Designing a minibinder against a Chitinophagaceae thioredoxin-like protein

The target is a thioredoxin-like fold domain-containing protein from Chitinophagaceae, possibly shown here as one domain.

Target sequence: MSFAELDWQMTKEKKYVVVYIRSKHCTYCLMQEAQLRKNSHLKLRLERDFYFVEGKAEEDSVIVFDHTAYGNPDPQNPRQVNDFVTVYGKDKEGMVGYPLWLYFDKNYRLLLRFYGLMPPENILKILDRISAVSGEQ

Starting binder, 75 residues: NGKIYTVDELVALGAKHAASERGIKVMLSLYADMILEHYSEEEIEELIRKLAKEFGMSEKTMAKIVRGQLRRAAQ

Folding the sequences together gives this model.
Amino acid sequence: MSFAELDWQMTKEKKYVVVYIRSKHCTYCLMQEAQLRKNSHLKLRLERDFYFVEGKAEEDSVIVFDHTAYGNPDPQNPRQVNDFVTVYGKDKEGMVGYPLWLYFDKNYRLLLRFYGLMPPENILKILDRISAVSGEQ
Amino acid sequence: NGKIYTVDELVALGAKHAASERGIKVMLSLYADMILEHYSEEEIEELIRKLAKEFGMSEKTMAKIVRGQLRRAAQ
């Protein structure tokens, strides 16, 4: 789903959120997306139990996330990323890698951040552990 | 997959990937079985101390988090 769809869906039912961010000219992103298309179990898990949001780092449109608007401060610069990525995607050294995997709780709070190609089995393990920790409900 | 992480390696994984206390819980649950099988009590205490420092939390709070996830995994 899109960020706009997420915003609307979260007003109706709160779920954990998985955000996948690609960049332009990203070979690992192409490989990851091929793996997602081929793994129906992972796609079902992401879509059934989570809100699965797909976006791009160079997004020119305003992203609204947790009542905050994130724009692209210089859309004429092809290397400029949306501020959503600047806020949520940087490690302690200020670096971002792609594909970017972000895991959020039901209150838009960031739980986990991963960079690069993620094997579907590792994604599934993360989803299971998020479900188990939240199952303390 | 069957790798045994040192305390320092596990703290580094937590620092890299966990963005919140609940994220720390998720990360600990991923490695809880390895910790239960391979860590001494001294290594568990070192993990607690180093994670508490890394995330700016009290050792008491971090001990509750770490021990809680290990207890869940042992059940």
């Amino acid at each position: 789903m899109s960020f706009a769809e997420l915003d609307w869906q979260m007003t109706k039912e709160k779920k954990y959120v998985v955000v996948y961010i690609r960049s332009k000219h990203c070979t690992y992103c192409l490989m990851q997306e091929a793996q997602l298309r081929k793994n129906s179990h992972l796609k079902l898990r992401l879509e059934r139990d989570f809100y699965f949001v797909e976006g791009k780092a160079e997004e020119d449109s305003v992203i609204v996330f947790d009542h905050t608007a994130y724009g692209n401060p210089d859309p004429q610069n092809p290397r400029q990323v949306n501020d959503f990525v600047t806020v949520y995607g940087k490690d302690k050294e200020g670096m971002v890698g792609y594909p970017l995997w972000l895991y959020f709780d039901k209150n838009y709070r960031l739980l986990l951040r991963f960079y690069g190609l993620m094997p579907p089995e590792n994604i599934l393990k993360i989803l299971d552990r998020i479900s188990a920790v939240s199952g303390e409900q | 997959n069957g790798k045994i992480y040192t305390v320092d390696e596990l703290v580094a994984l937590g620092a890299k990937h966990a963005a919140s206390e609940r994220g720390i819980k998720v990360m600990l649950s991923l490695y809880a079985d390895m910790i239960l099988e391979h860590y001494s009590e001294e290594e568990i205490e070192e993990l607690i101390r180093k994670l508490a420092k890394e995330f700016g939390m009290s050792e008491k709070t971090m001990a509750k988090i770490v021990r809680g996830q290990l207890r869940r995994a042992a059940q």

The site on the target comprises a strand from L111 to Y115, a helix running through K125 to E136, and loop residues including Y16, D91, K92, D105, L110 and Q137. All structures and effects below are computed predictions, and none has been confirmed by experiment.

Edits are always to the binder. Each is made on the best design so far and compared with it, and is carried forward only where stated.

1. What happens with A15->L in helix 1 and A19->T in the following loop? Result: The pair is predicted to impair binding. A15 only grazes target K92, whereas A19 rests against target L110 and forms a backbone hydrogen bond with target L111. The edited binder has no reliable placement, so neither larger side chain can be singled out.

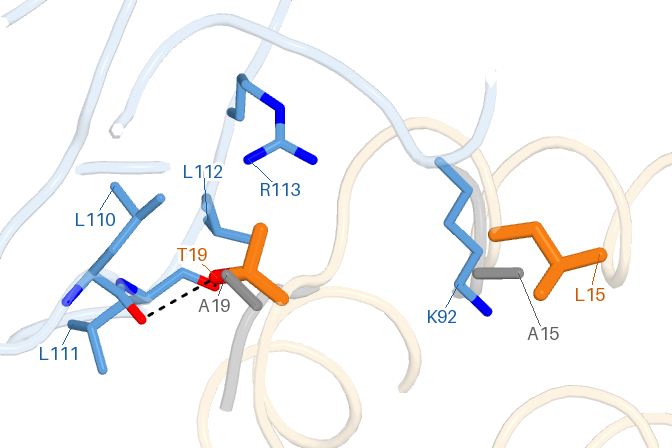
A19->T and A15->L near target K92 and L110 to R113, with old side chains gray, new ones orange and target residues blue. Dashes in these pictures mark polar contacts in a single prediction; the description keeps to bonds found in a majority of the models.

2. How does A18->I, in the same loop, fare alone? Result: This design is less likely to bind, by the model. Alanine lightly touches target L111 and L112, and with isoleucine the complex becomes uncertain. A branched side chain may not fit so close to the strand.

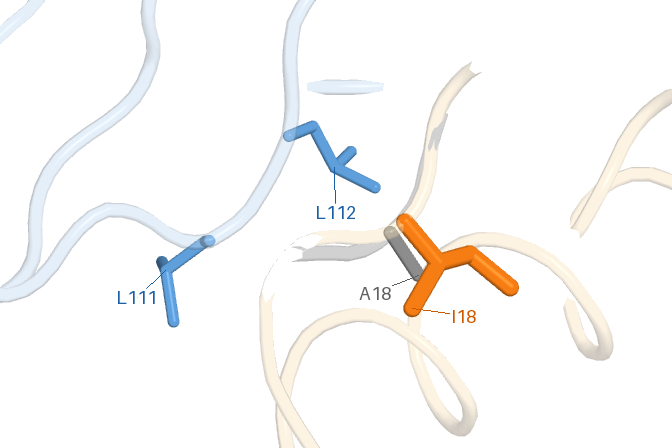
A18->I beside target L111 and L112.

3. What about adding a hydroxyl with A19->S? Result: The edit is predicted to diminish binding. No dependable arrangement emerges to replace alanine's contacts with target L110 and L111. Serine is hardly larger, so its polarity may be what suits the leucine surface poorly.

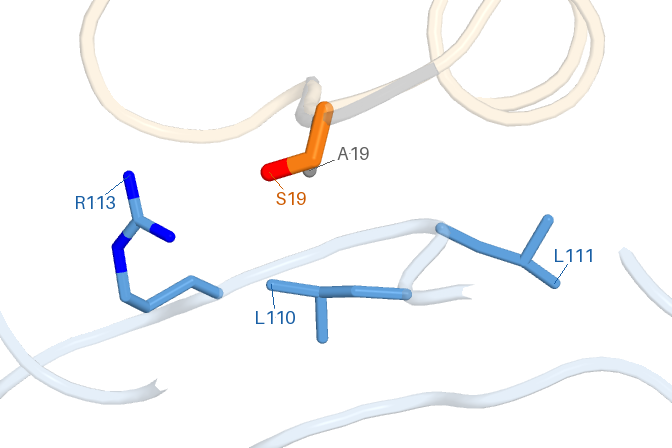
A19->S with target L110, L111 and R113.

4. Suppose helix 2 takes two aromatic rings, R22->Y and L30->F? Result: By the model, the binder is less likely to bind. R22 hydrogen-bonds to target Y16 and forms a salt bridge with target D105, while L30 lies against target K125 and R129. The new complex is too uncertain to show which ring is at fault.

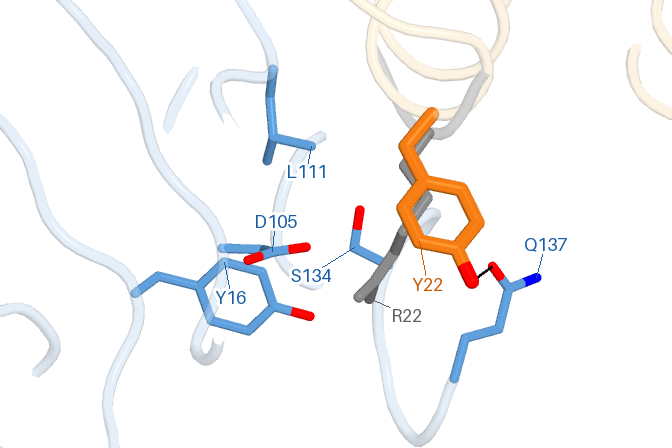
R22->Y among target Y16, D105 and L111.

5. And if R22->Y comes with K25->L, also in helix 2? Result: These edits are predicted to impair binding. K25 only brushes target V133 and E136, and the altered binder finds no convincing position. Tyrosine is shared with the previous design, which makes it a suspect without isolating it.

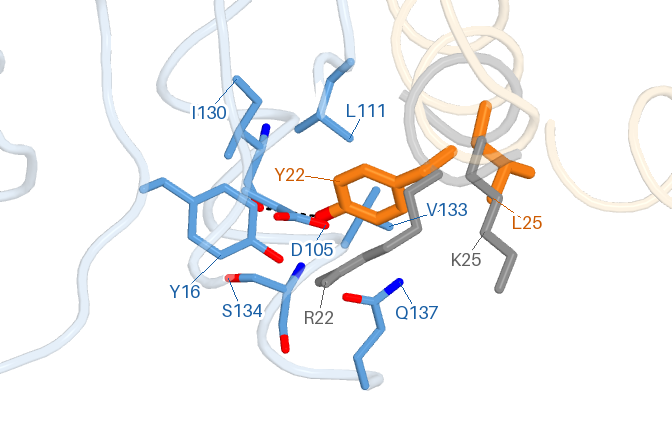
R22->Y and K25->L near target Y16, D105, L111 and V133.

6. What do smaller side chains, R22->A and K25->V, do at those positions? Result: Predicted binding is about unchanged. A22 gives up target Y16 and D105 and hardly reaches L111, while V25 settles against target V133. Binder V26 and R72 also lose some contacts. Either valine compensates, or the arginine at 22 matters less than its bonds suggest.

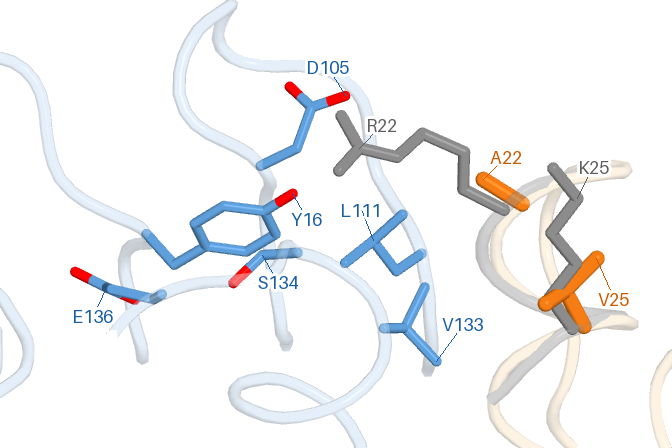
R22->A and K25->V with target Y16, D105, L111 and V133.

7. What follows from V26->M, in the middle of helix 2? Result: The edit is predicted to diminish binding sharply. Valine nestles among target L112, R129, I130 and V133, where strand meets helix. Methionine yields no trustworthy complex, suggesting that this largely hydrophobic patch lacks room for a longer chain.

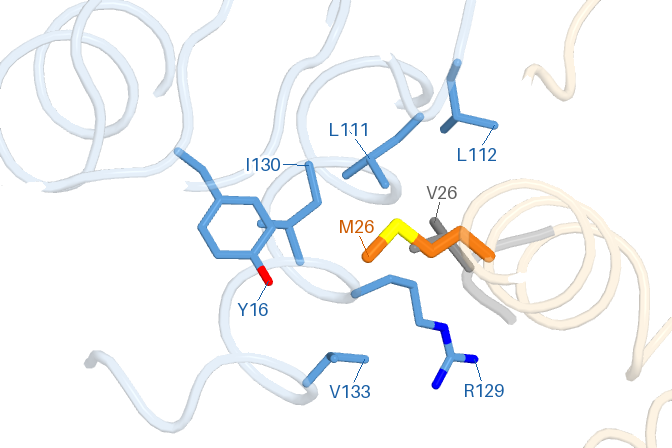
V26->M amid target L112, R129, I130 and V133.

8. How about V26->I together with A18->L in the loop? Result: The design is far less likely to bind, by the model. Both original residues lie by target L112, and enlarging them leaves the binder's position unresolved. Crowding is plausible, but this pair cannot show whether isoleucine alone would be tolerated.

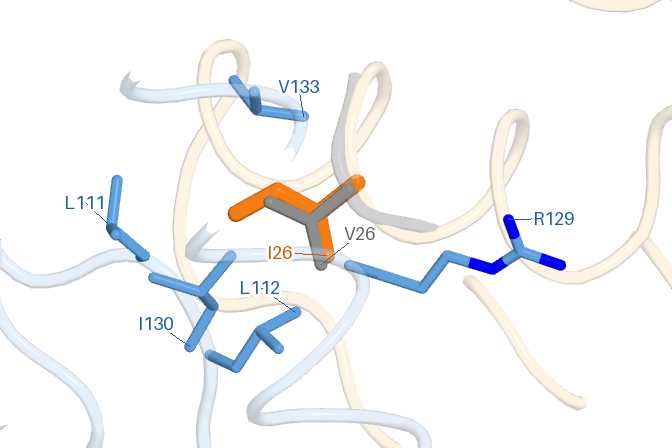
V26->I with target L112, R129, I130 and V133.

9. Where do A18->Y and R22->M lead? Result: Together they are predicted to impair binding severely. Tyrosine puts a ring where alanine skims target L111 and L112, and methionine cannot reproduce arginine's salt bridge with target D105. No credible complex results. Since an earlier design tolerates losing R22, bulk at 18 is the likelier cause.

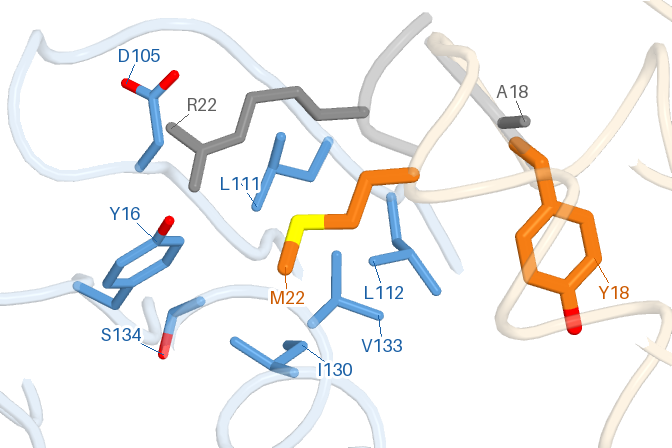
R22->M and A18->Y near target Y16, D105, L111 and L112.

10. What does H17->N do at the end of helix 1? Result: It is predicted to improve binding, and this becomes the best design so far. Like histidine, asparagine hydrogen-bonds to the backbone of target R113 and rests on target F114. Binder K16 now reaches target Y115, and binder R22 gains target V133 and Q137, though binder R72 loses a hydrogen bond to target A132. Perhaps the smaller polar side chain lets the binder seat better.

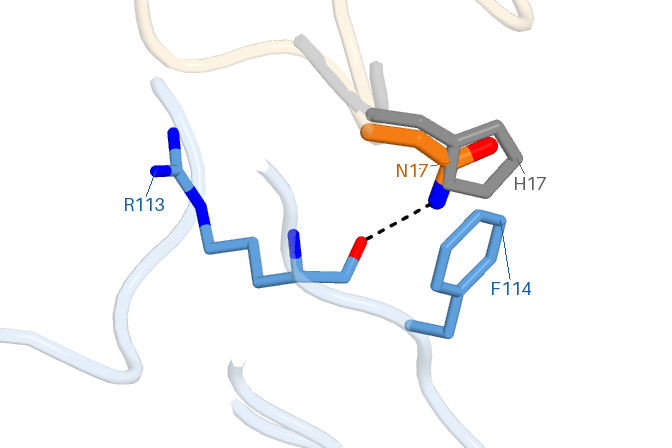
H17->N beside target R113 and F114.

11. With N17 in place, what comes of A19->G and, in helix 4, R72->L? Result: The combination is predicted to diminish binding. Glycine keeps the backbone bond to target L111 but has no methyl to lay against target L110. Leucine still touches target E136 but cannot form arginine's salt bridge. Either loss could be responsible.

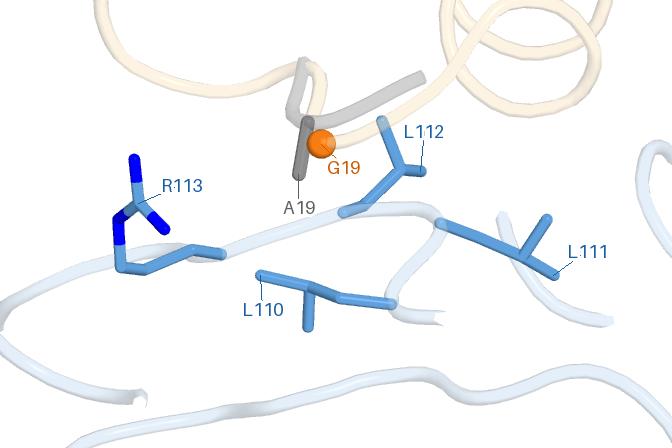
A19->G along target L110 to R113.

12. What if K16->E reverses a charge in helix 1, alongside A19->S? Result: By the model, this design is much less likely to bind. K16 forms a salt bridge with target D91, which glutamate would be expected to repel. The complex is unresolved, however, and serine is already unfavorable alone, so the reversal's share is uncertain.

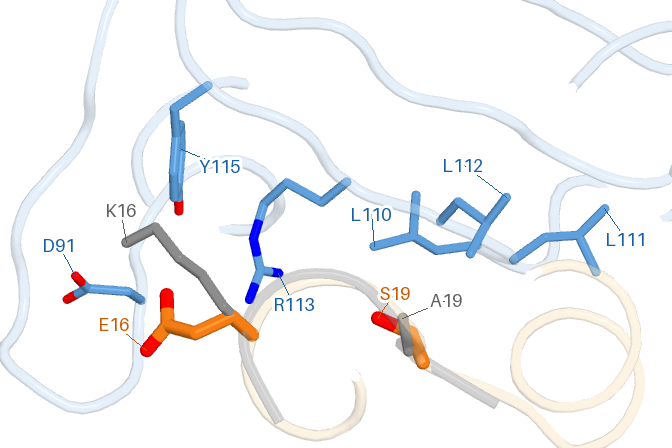
A19->S and K16->E with target D91, L110, L111 and Y115.

13. How does a larger hydrophobic residue, A19->L, compare? Result: It is predicted to impair binding greatly. Alanine's fit against target L110 and L111 gives way to a binder with no reliable placement. Taken with serine, threonine and glycine, this suggests that the position suits a methyl group and little else.

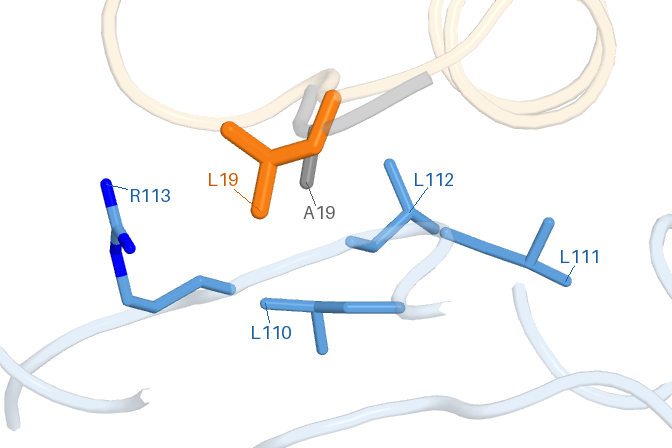
A19->L along target L110 to R113.

14. What is the effect of L30->V in helix 2? Result: The edit is predicted to diminish binding. Valine retains leucine's contacts with target K125, I126 and R129 and adds a backbone hydrogen bond to K125, while binder R22 loses its bond to target Q137. These changes do not clearly explain the decline, though valine's shorter reach and weaker helix preference may matter.

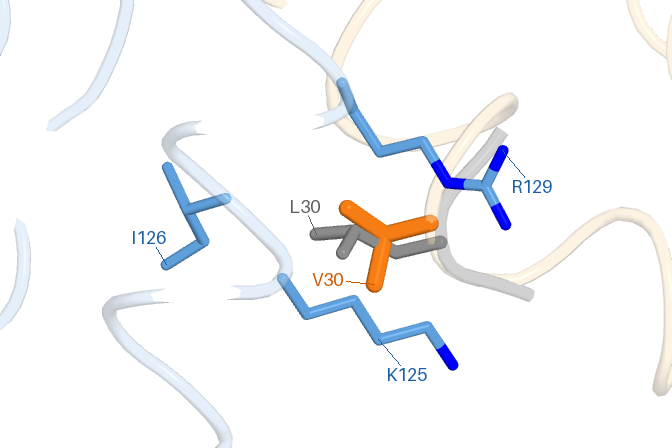
L30->V against target K125, I126 and R129.

15. What about R22->F with E54->Y in helix 3? Result: The binder is far less likely to bind, by the model. F22 lies against target Y16, L111, I130 and V133 but lacks arginine's polar bonds. Y54 touches target K92 without glutamate's salt bridge, and binder S20 loses its hydrogen bond to target L110. The added hydrophobic contact apparently cannot offset the combined losses.

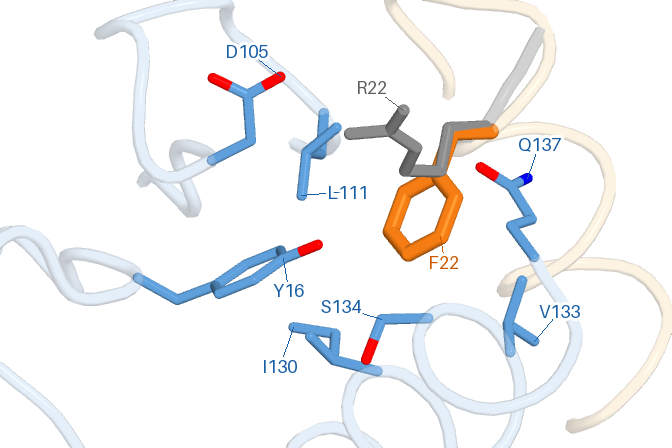
R22->F among target Y16, D105, L111, I130 and V133.

16. How do R22->E and R72->K fare together? Result: They are predicted to boost binding, and both carry forward. E22 keeps the hydrogen bond to target Y16 and the contact with target L111, but sits near the like charge of target D105. K72 preserves the salt bridge with target E136. The contacts do not explain the gain, although they suggest that pairing with D105 is dispensable.

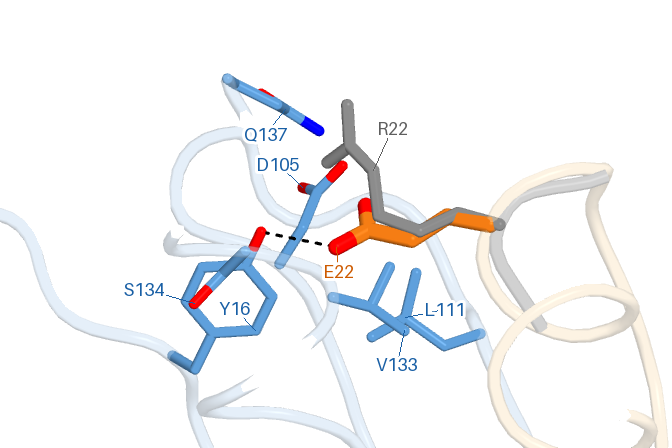
R22->E with target Y16, D105 and L111.

17. What happens with M27->F in helix 2 and Q69->R in helix 4? Result: The pair is predicted to improve binding greatly, giving a new best design so far. F27 touches target L112 less than methionine does. R69 forms a salt bridge with target E136, which glutamine only grazes, joining binder K72 at that acid. The charge pair is an appealing explanation, but neither edit is tested alone.

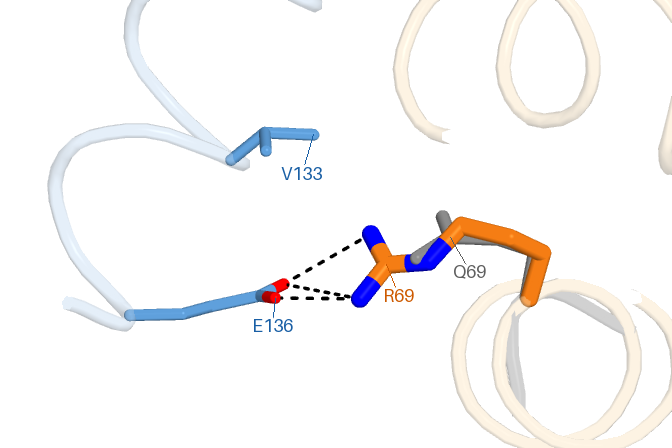
Q69->R beside target V133 and E136.

18. What do A18->M in the loop and S29->D in helix 2 bring? Result: They are predicted to diminish binding steeply. D29 adds a salt bridge to target R129, while M18 still only skims target L111 and L112. Meanwhile binder L30 loses contact with target R129, and binder K72 loses its salt bridge to target E136. Either edit might shift the binder, though enlarging A18 fits the earlier pattern.

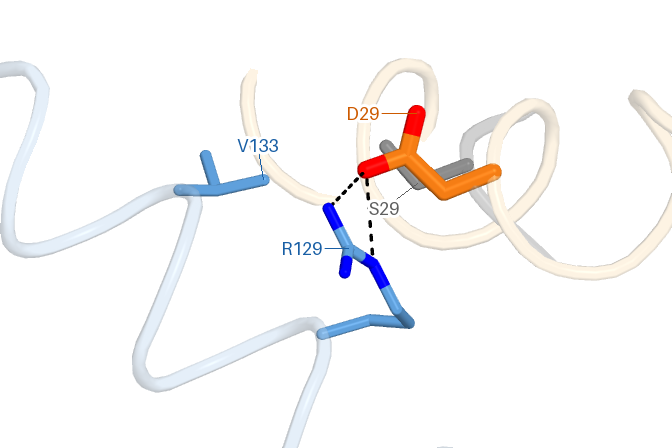
S29->D with target R129 and V133.

19. What if helix 2 gains a side chain through G23->L? Result: By the model, the design is much less likely to bind. Glycine makes only faint contact with target L111 and L112, and leucine leaves no dependable complex. The apparent vacancy may be what lets the helix approach the strand.

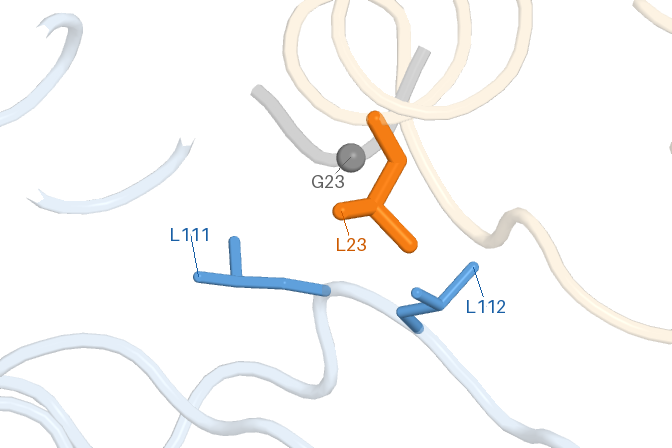
G23->L beside target L111 and L112.

The best design overall is design 17, carrying H17->N, R22->E, M27->F, Q69->R and R72->K. Its interface is confidently modelled, and it is predicted to bind far better than the starting binder.

Final sequence: NGKIYTVDELVALGAKNAASEEGIKVFLSLYADMILEHYSEEEIEELIRKLAKEFGMSEKTMAKIVRGRLRKAAQ

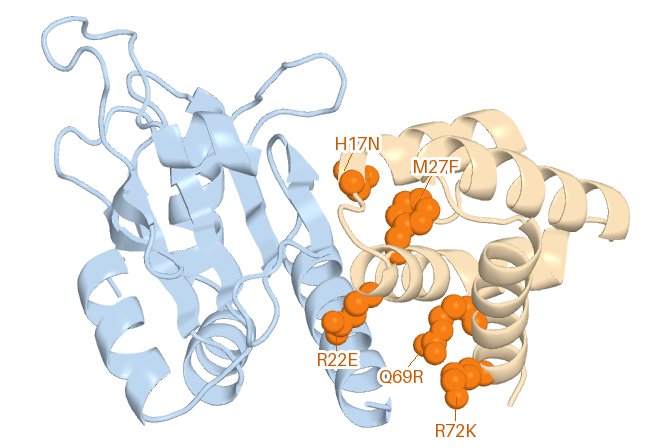
The whole final complex, with the target pale blue, the binder pale orange and side chains that differ from the start shown as orange spheres.

What, then, does this target want? Along its strand, the predictions favor a close approach by the binder. N17 and A19 hydrogen-bond to the backbone of target R113 and L111, and S20 to that of target L110. Asparagine is preferred over histidine at 17, with alanine at 18 and 19 and glycine at 23.

Against the target's helix, the predictions favor hydrophobic side chains of the right size: valine at binder position 26 and leucine at 30. Around the edge, the favored design pairs binder K16 with target D91, binder E54 with target K92, and binder R69 and K72 with target E136. Binder position 22 need not be positive, since glutamate bonded to target Y16 is accommodated. E22, F27, R69 and K72 are supported only as members of paired edits.

The predictions argue against bulk at binder positions 18, 19 and 23, a hydroxyl at 19, methionine at 26 and valine at 30. Aromatic rings at 22 also appear only in less favored designs, though always with a second edit. Above all, light contact here is a poor sign of spare room.